# Mutating a nanobody against the thioredoxin-like protein YosR

The target was YosR, a putative SPBc2 prophage-derived thioredoxin-like protein from Acidobacteriota: MPPRIVFFTQPGCLSCELMKVFLEAKQIAFEERDISADPEARRAMMEQHGSCETPTLVVFSGEGQQVVVGFDPARLDQLLDSAPSSDAGTET

The starting binder was this nanobody: QVQLQESGGGLVQAGGSLRLSCAASERTSSIEAMGWFRQGPGKEREFAAAIIFIRGLTYYADSVKGRFTISRDNDKNTVYLQMNSLKPDDTAVYYCAAILLGEGDNVYDPPSYAYWGQGTQVTVSS

Here is the predicted structure of the unmutated complex.
């Protein structure tokens, strides 16, 4: 199952535009939430995911969620491109 | 060091048009975005327009949206502000400003801009 990806953004955010270029180059689908236009998006970002800044990317999987605050391409590569989780490789 | 040079200000009748230019030197750092701020008589400096270079996205204050157009020369760090349907309330000193690669967060926020021009006066008579 492909992961569900939610991307919290706001108008004028420079790192948000870098994040979009990164995701689009990898052909990764995402749901975009504008925290300046949608107060529920701002609350969700802060209260549900513990982030006060954009960009914030949330990757939902069957076992939970991973939050990336800011534009962090190394962390994103690990979450989005890597082989199946280390569970397959490290379980005894 | 980035140096910003504004031009194109002046006196114009209400309903008229002006085109501002801002040229940036590229001596020290790459520019990610450029914007225009304005300060009217007795008022605080306010955001007018900006462009983010990586995606060519433009942003406008509500007070100028539909009347002002920011654009960029594709191969240069030069931006233009086309100002149409000018009103007396548009009278201000217009400042060009630049955000350097990795140094700014948001085009609406003056602290994101590392370099500022000296300003050019725009006066709109009724």

The site combined the target's loop residues P11, G12, C13 and T54 with its helical residues L14, S15, E17, L18, K20 and V21. Numbering is sequential along each chain rather than following an antibody scheme, and residues belong to the nanobody unless assigned to the target.

All structures and binding changes here were computed, not measured. Each round mutated the parent, meaning the best design so far, which stayed in place unless a variant beat it.

## Round 1: R55F and V107A

In CDR2, R55 touched target V21 and formed salt bridges with target E17 and E24. In CDR3, V107 lay against target G12, hydrogen-bonded backbone to backbone.

The variant was predicted to bind far less avidly than the parent. Its placement was uncertain, but phenylalanine cannot form salt bridges and alanine offers less surface, so either mutation could have contributed.

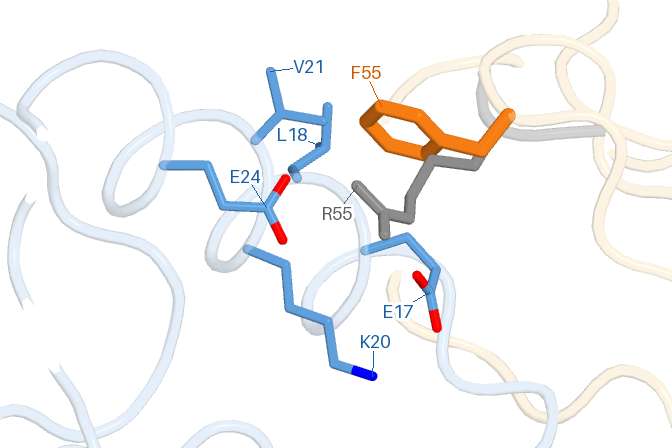
R55F overlaid on the parent's pose near target E17 and E24, with the old side chain gray, the new one orange and target residues blue. Here and below, any dashes link polar atoms that lie close in one sampled model; the text goes by what most predictions agree on, which may be fewer bonds.

## Round 2: V107P and Y108H

V107 held its backbone bond to target G12, while Y108 covered target P11 and G12.

All told, predicted binding was much weaker, with no reliable pose. Proline lacks a backbone NH and restricts loop shape, which may have disrupted that bond.

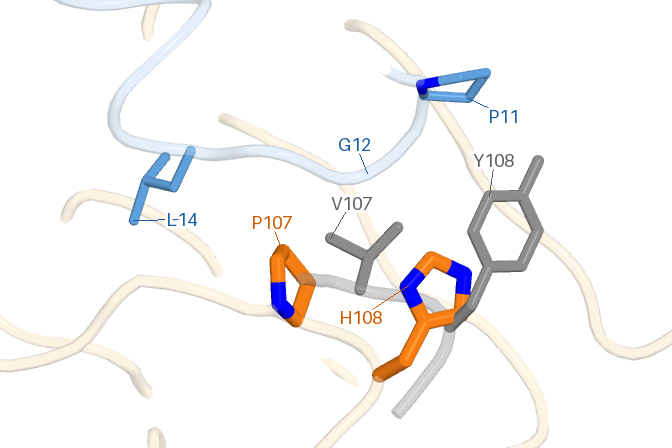
V107P and Y108H near target P11, G12 and L14.

## Round 3: A33Y, G104W and D105L

A33 in CDR1 and G104 in CDR3 only grazed target L14, to which D105 made a backbone-to-backbone hydrogen bond.

The model flagged a possible large affinity loss and could not settle on an interface. Two aromatic rings may have overfilled the space around target L14.

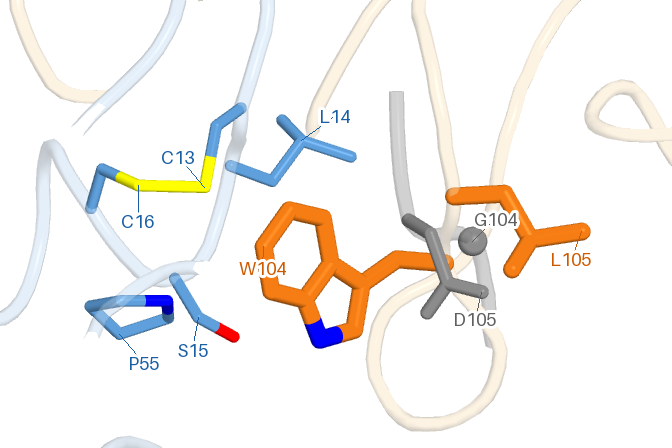
G104W and D105L overlaid on the parent's pose near target L14 and S15.

## Round 4: R55I and Y59I

R55 paired with target E17 and E24, and its CDR2 neighbor Y59 rested on target P11 and G12.

This variant was expected to be a much weaker binder. Its pose was unresolved, though the isoleucines removed both a charge and a flat ring, either of which could matter.

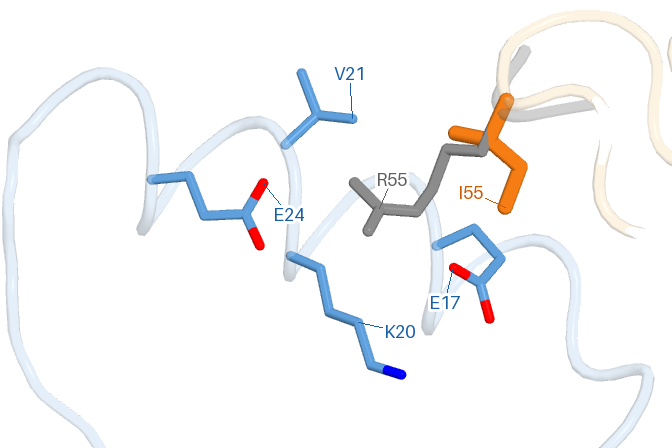
R55I overlaid on the parent's pose near target E17, V21 and E24.

## Round 5: I52A and N106D

I52 in CDR2 contacted target G12 and L14. N106 in CDR3 touched target G12 and hydrogen-bonded to the backbone of target P11.

The computed call was flat binding, so the parent stayed. A52 merely brushed target L14, and D106 target G12. New contacts may have compensated: A33 met target L14, I54 reached target E17, and D105 bonded to the backbone of target S15.

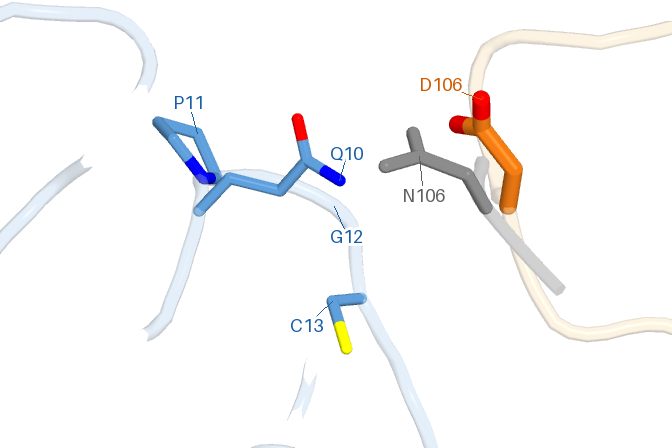
N106D near target P11 and G12.

## Round 6: R55N, I99W and D105Q

R55 supplied the salt bridges, while CDR3 met target L14 through I99 and the backbone of D105.

Predicted affinity was far lower than the parent's, and the binding mode was unclear. Asparagine is short and neutral, and tryptophan may have crowded target L14.

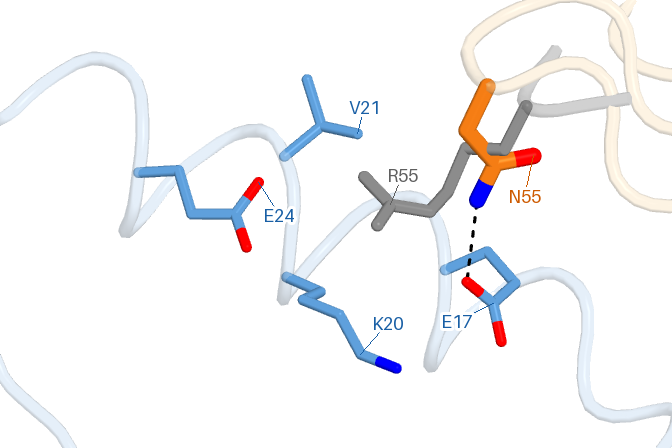
R55N near target E17, V21 and E24.

## Round 7: R55Y, L57M and N106G

R55 and L57 both met target E17, and N106 bonded to the backbone of target P11.

The variant looked likely to bind much less avidly, and no dependable structure emerged. Losing arginine's charge was again a plausible cause, though not an isolated one.

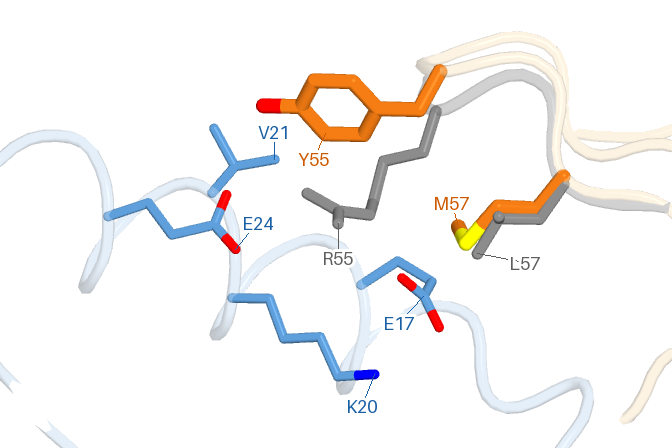
R55Y and L57M overlaid on the parent's pose near target E17 and E24.

## Round 8: L57M, Y59A and Y108R

L57 leaned on target E17, while both tyrosines lay against target P11 and G12.

Overall, modelled binding was weaker, and the pose was uncertain. Aromatic rings pack well against proline and glycine, so removing both may have left that loop poorly covered.

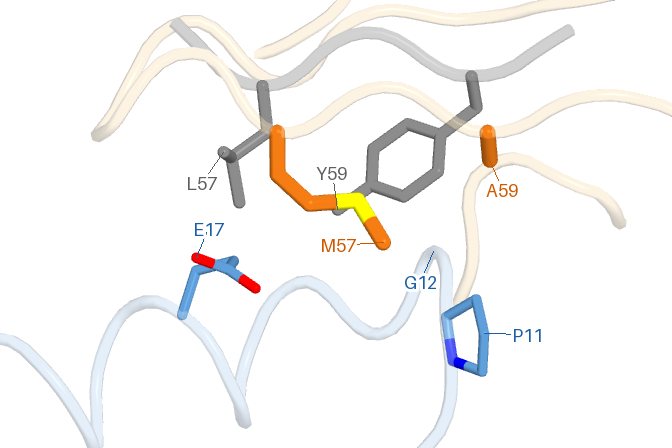
L57M and Y59A near target P11, G12 and E17.

## Round 9: R55Q, V107P and Y108W

R55 engaged the target's glutamates, and V107 and Y108 met its loop at G12.

The prediction pointed to a large affinity loss, with no trustworthy pose. Charge loss at 55 and proline at 107 had each accompanied earlier drops, so tryptophan's own effect remained unknown.

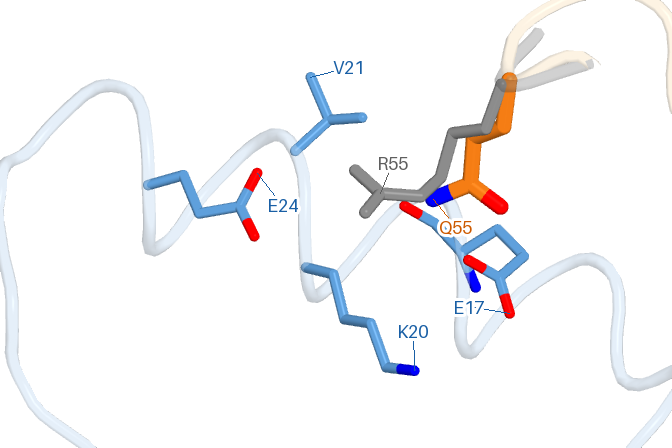
R55Q overlaid on the parent's pose near target E17 and E24.

## Round 10: A33T and N106G

A33 skimmed target L14, while N106 touched target G12 and bonded to the backbone of target P11.

The variant was a weaker predicted binder. T33 still only skimmed target L14, G106 lost the bond, and Y108 slipped off target P11. D105 gained hydrogen bonds to target L14 and S15, apparently too little to offset the looser hold on the loop.

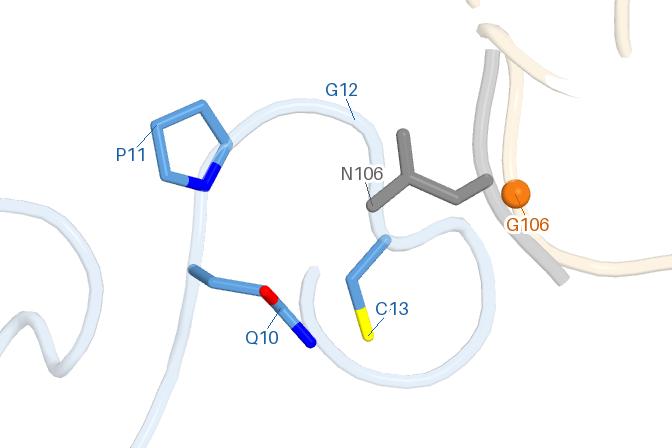
N106G near target P11 and G12.

## Round 11: I52H and I99L

Both isoleucines contacted target L14, and I52 also reached target G12.

Computed binding was sharply down, and the interface could not be placed with confidence. A polar ring may suit this hydrophobic spot poorly, although leucine's different branching could also have mattered.

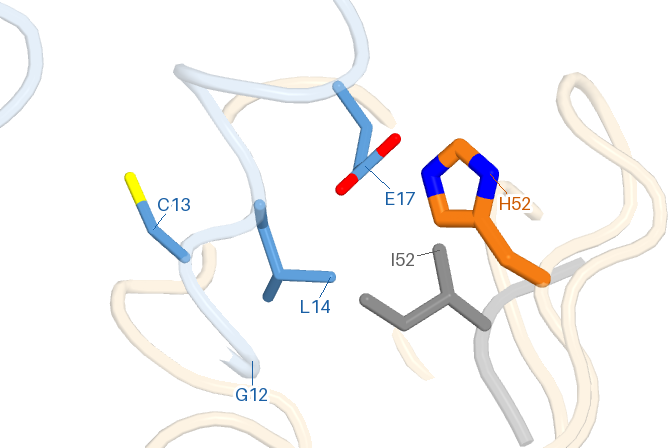
I52H near target G12, L14 and E17.

## Round 12: L57I and Y59R

L57 rested against target E17, and Y59 against target P11 and G12.

Predicted affinity was similar to the parent's, and neither mutation was kept. I57 still met target E17, R59 retained target P11 but not G12, and R55 sat near the like-charged target K20. Arginine's long chain may partly substitute for the ring.

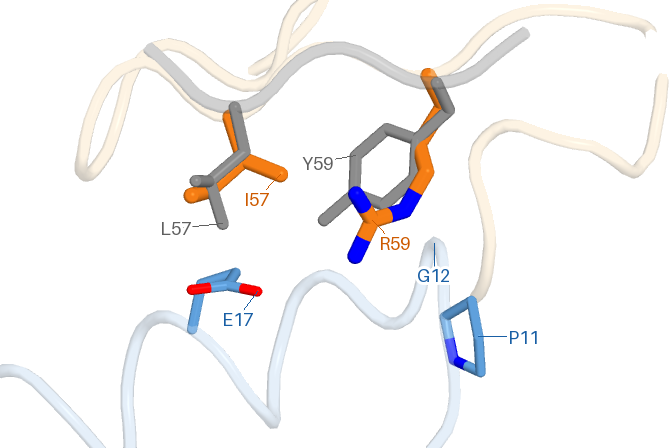
Y59R and L57I near target P11, G12 and E17.

## Round 13: I54L and L57H

In CDR2, I54 sat against target L18 and V21, while L57 offered only a hydrocarbon surface to target E17.

The variant was predicted to bind more avidly and became the parent. L54 kept its hydrophobic partners and added target E17, to which H57 now hydrogen-bonded. A donor plausibly suits glutamate better than leucine does, but the two mutations shared the credit.

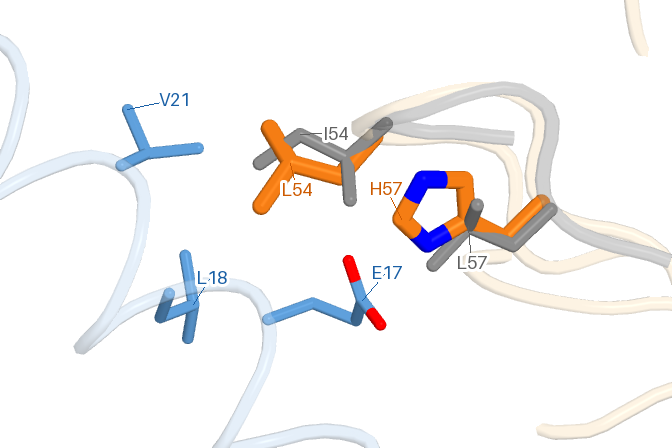
I54L and L57H near target E17, L18 and V21.

## Round 14: I99F and D105Y

I99 touched target L14, and D105 bonded to it through the backbone.

All told, the model had this variant binding far more weakly, without a clear pose. As in rounds 3 and 6, extra bulk near target L14 coincided with losing D105, so the causes could not be separated.

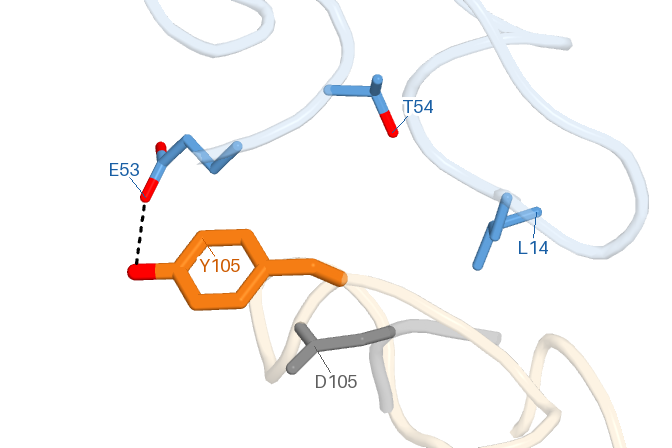
D105Y near target L14, E53 and T54.

## Round 15: I52R and Y59T

I52 now contacted target G12, L14 and E17, while Y59 covered target P11 and G12.

A possible large affinity loss was flagged, and the placement was unreliable. Arginine may have been too long and polar beside target L14, and threonine too short to replace the ring.

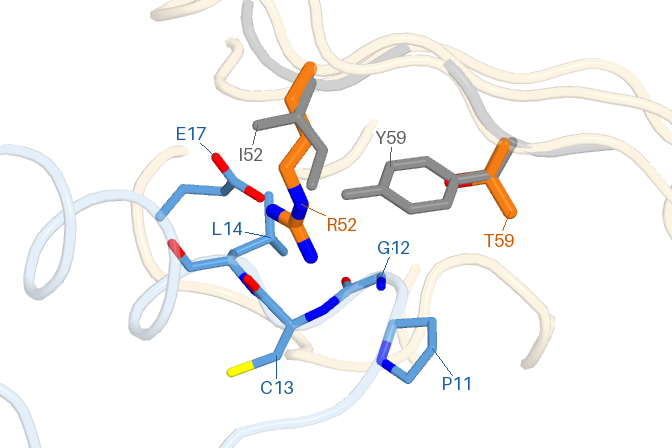
I52R and Y59T overlaid on the parent's pose near target P11, G12 and L14.

## Round 16: L54V, H57T and E103L

L54 touched target E17, L18 and V21, and H57 bonded to target E17. E103 in CDR3 had no consistent target contact.

The variant was a stronger predicted binder, and all three mutations were carried forward. V54 and T57 preserved their predecessors' contacts, and L103 still had no steady partner.

D105 gained hydrogen bonds to the backbone and side chain of target S15. Meanwhile I52 left target G12, I99 left target L14, and N106 lost its bond to target P11. Round 10 also added bonds to target S15, so those alone do not explain the gain.

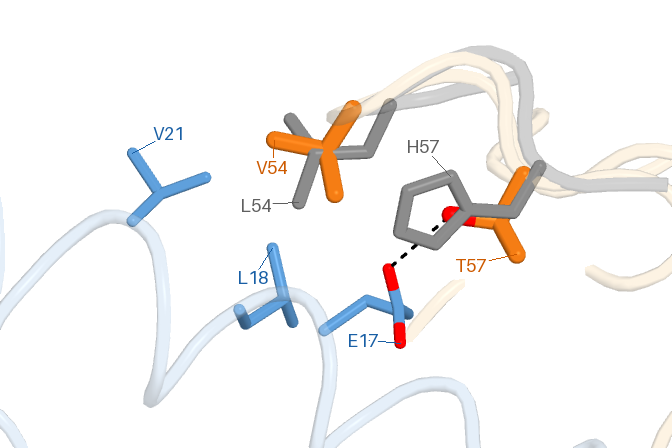
L54V and H57T near target E17, L18 and V21.

## Round 17: T57I and V107Y

T57 hydrogen-bonded to target E17, and V107 to the backbone of target G12.

The model called binding steeply down and found no convincing pose. Isoleucine gave up the hydrogen bond, but it had been tolerated in round 12, which suggests tyrosine's bulk also hurt.

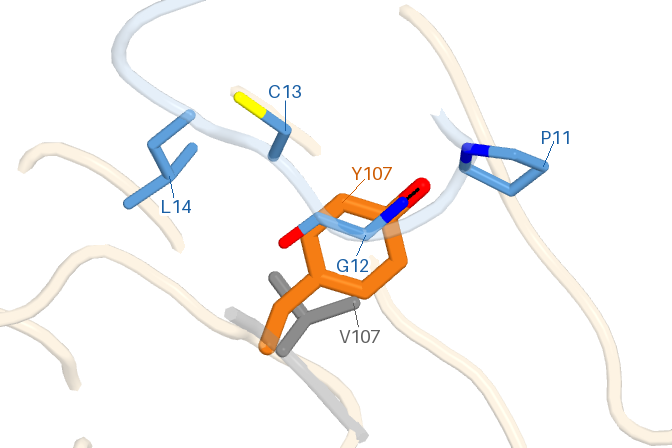
V107Y near target P11, G12 and L14.

## Round 18: M34A and S112D

Neither M34 in CDR1 nor S112 in CDR3 made lasting contact with the target.

Predicted affinity was higher, making this the new parent. The new residues also lacked steady contacts, but I52 regained target G12, D105 settled against target L14, and Y108 left target P11. The effect was presumably indirect, perhaps through loop positioning.

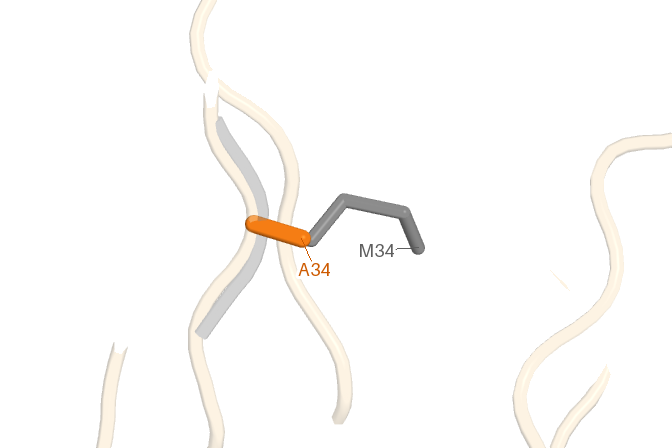
M34A, with no target residue close enough to be drawn.

## Round 19: I52Y and V54L

I52 contacted target G12, L14 and E17, and V54 contacted target E17, L18 and V21.

The variant was expected to bind far less avidly. Y52 lost target G12, L54 only brushed target L18, and R55 lost its packing against target E17 and K20. Fresh contacts from T57 and Y59 to target E17, and from Y59 to target L14, did not compensate. Since leucine at 54 had fitted in round 13, the tyrosine probably displaced CDR2.

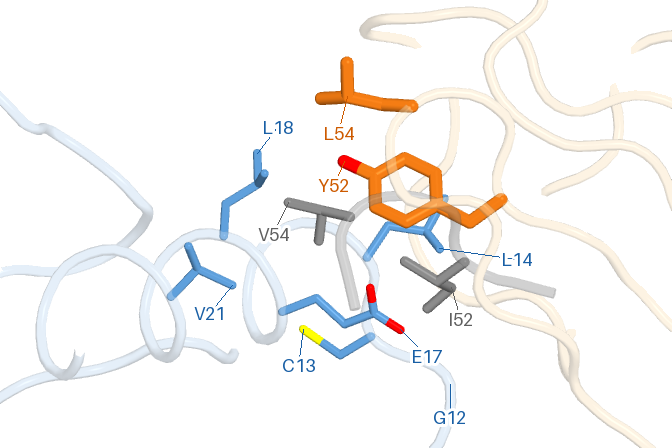
I52Y and V54L near target G12, L14, E17, L18 and V21.

## The final design

The best design came from round 18 and carried M34A, I54V, L57T, E103L and S112D. It was predicted to bind far better than the start, with a confidently modelled interface.

Its sequence was: QVQLQESGGGLVQAGGSLRLSCAASERTSSIEAAGWFRQGPGKEREFAAAIIFVRGTTYYADSVKGRFTISRDNDKNTVYLQMNSLKPDDTAVYYCAAILLGLGDNVYDPPDYAYWGQGTQVTVSS

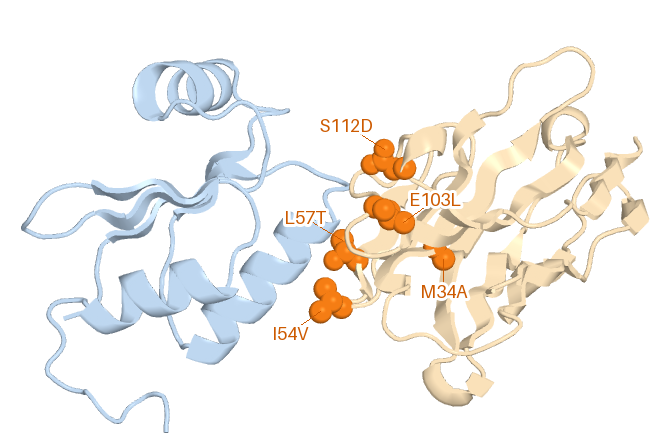
The final complex, with the target pale blue, the binder pale orange and side chains that differ from the start as orange spheres.

## What this target wants

Along the target's helix, the predictions favored a compact hydrophobic residue at 54 against target L18 and V21, and a hydrogen-bond donor such as threonine or histidine at 57 facing target E17. They also favored keeping R55, which retained its salt bridge to target E17 despite lying near target K20. Every variant replacing it fared far worse, though always with other mutations present.

Around target L14, the modelled interface relied on E32, I52 and D105, the last bonding to target L14 and S15. At the target's loop, the predictions favored V107 with its backbone bond to target G12, with Y59 and Y108 alongside. Arginine was tolerated at 59.

The predictions argued against aromatic or long charged residues at 52, added bulk near target L14, and proline or tyrosine at 107. Positions outside the interface also seemed worth exploring. Because every round combined mutations, these remain inferred preferences.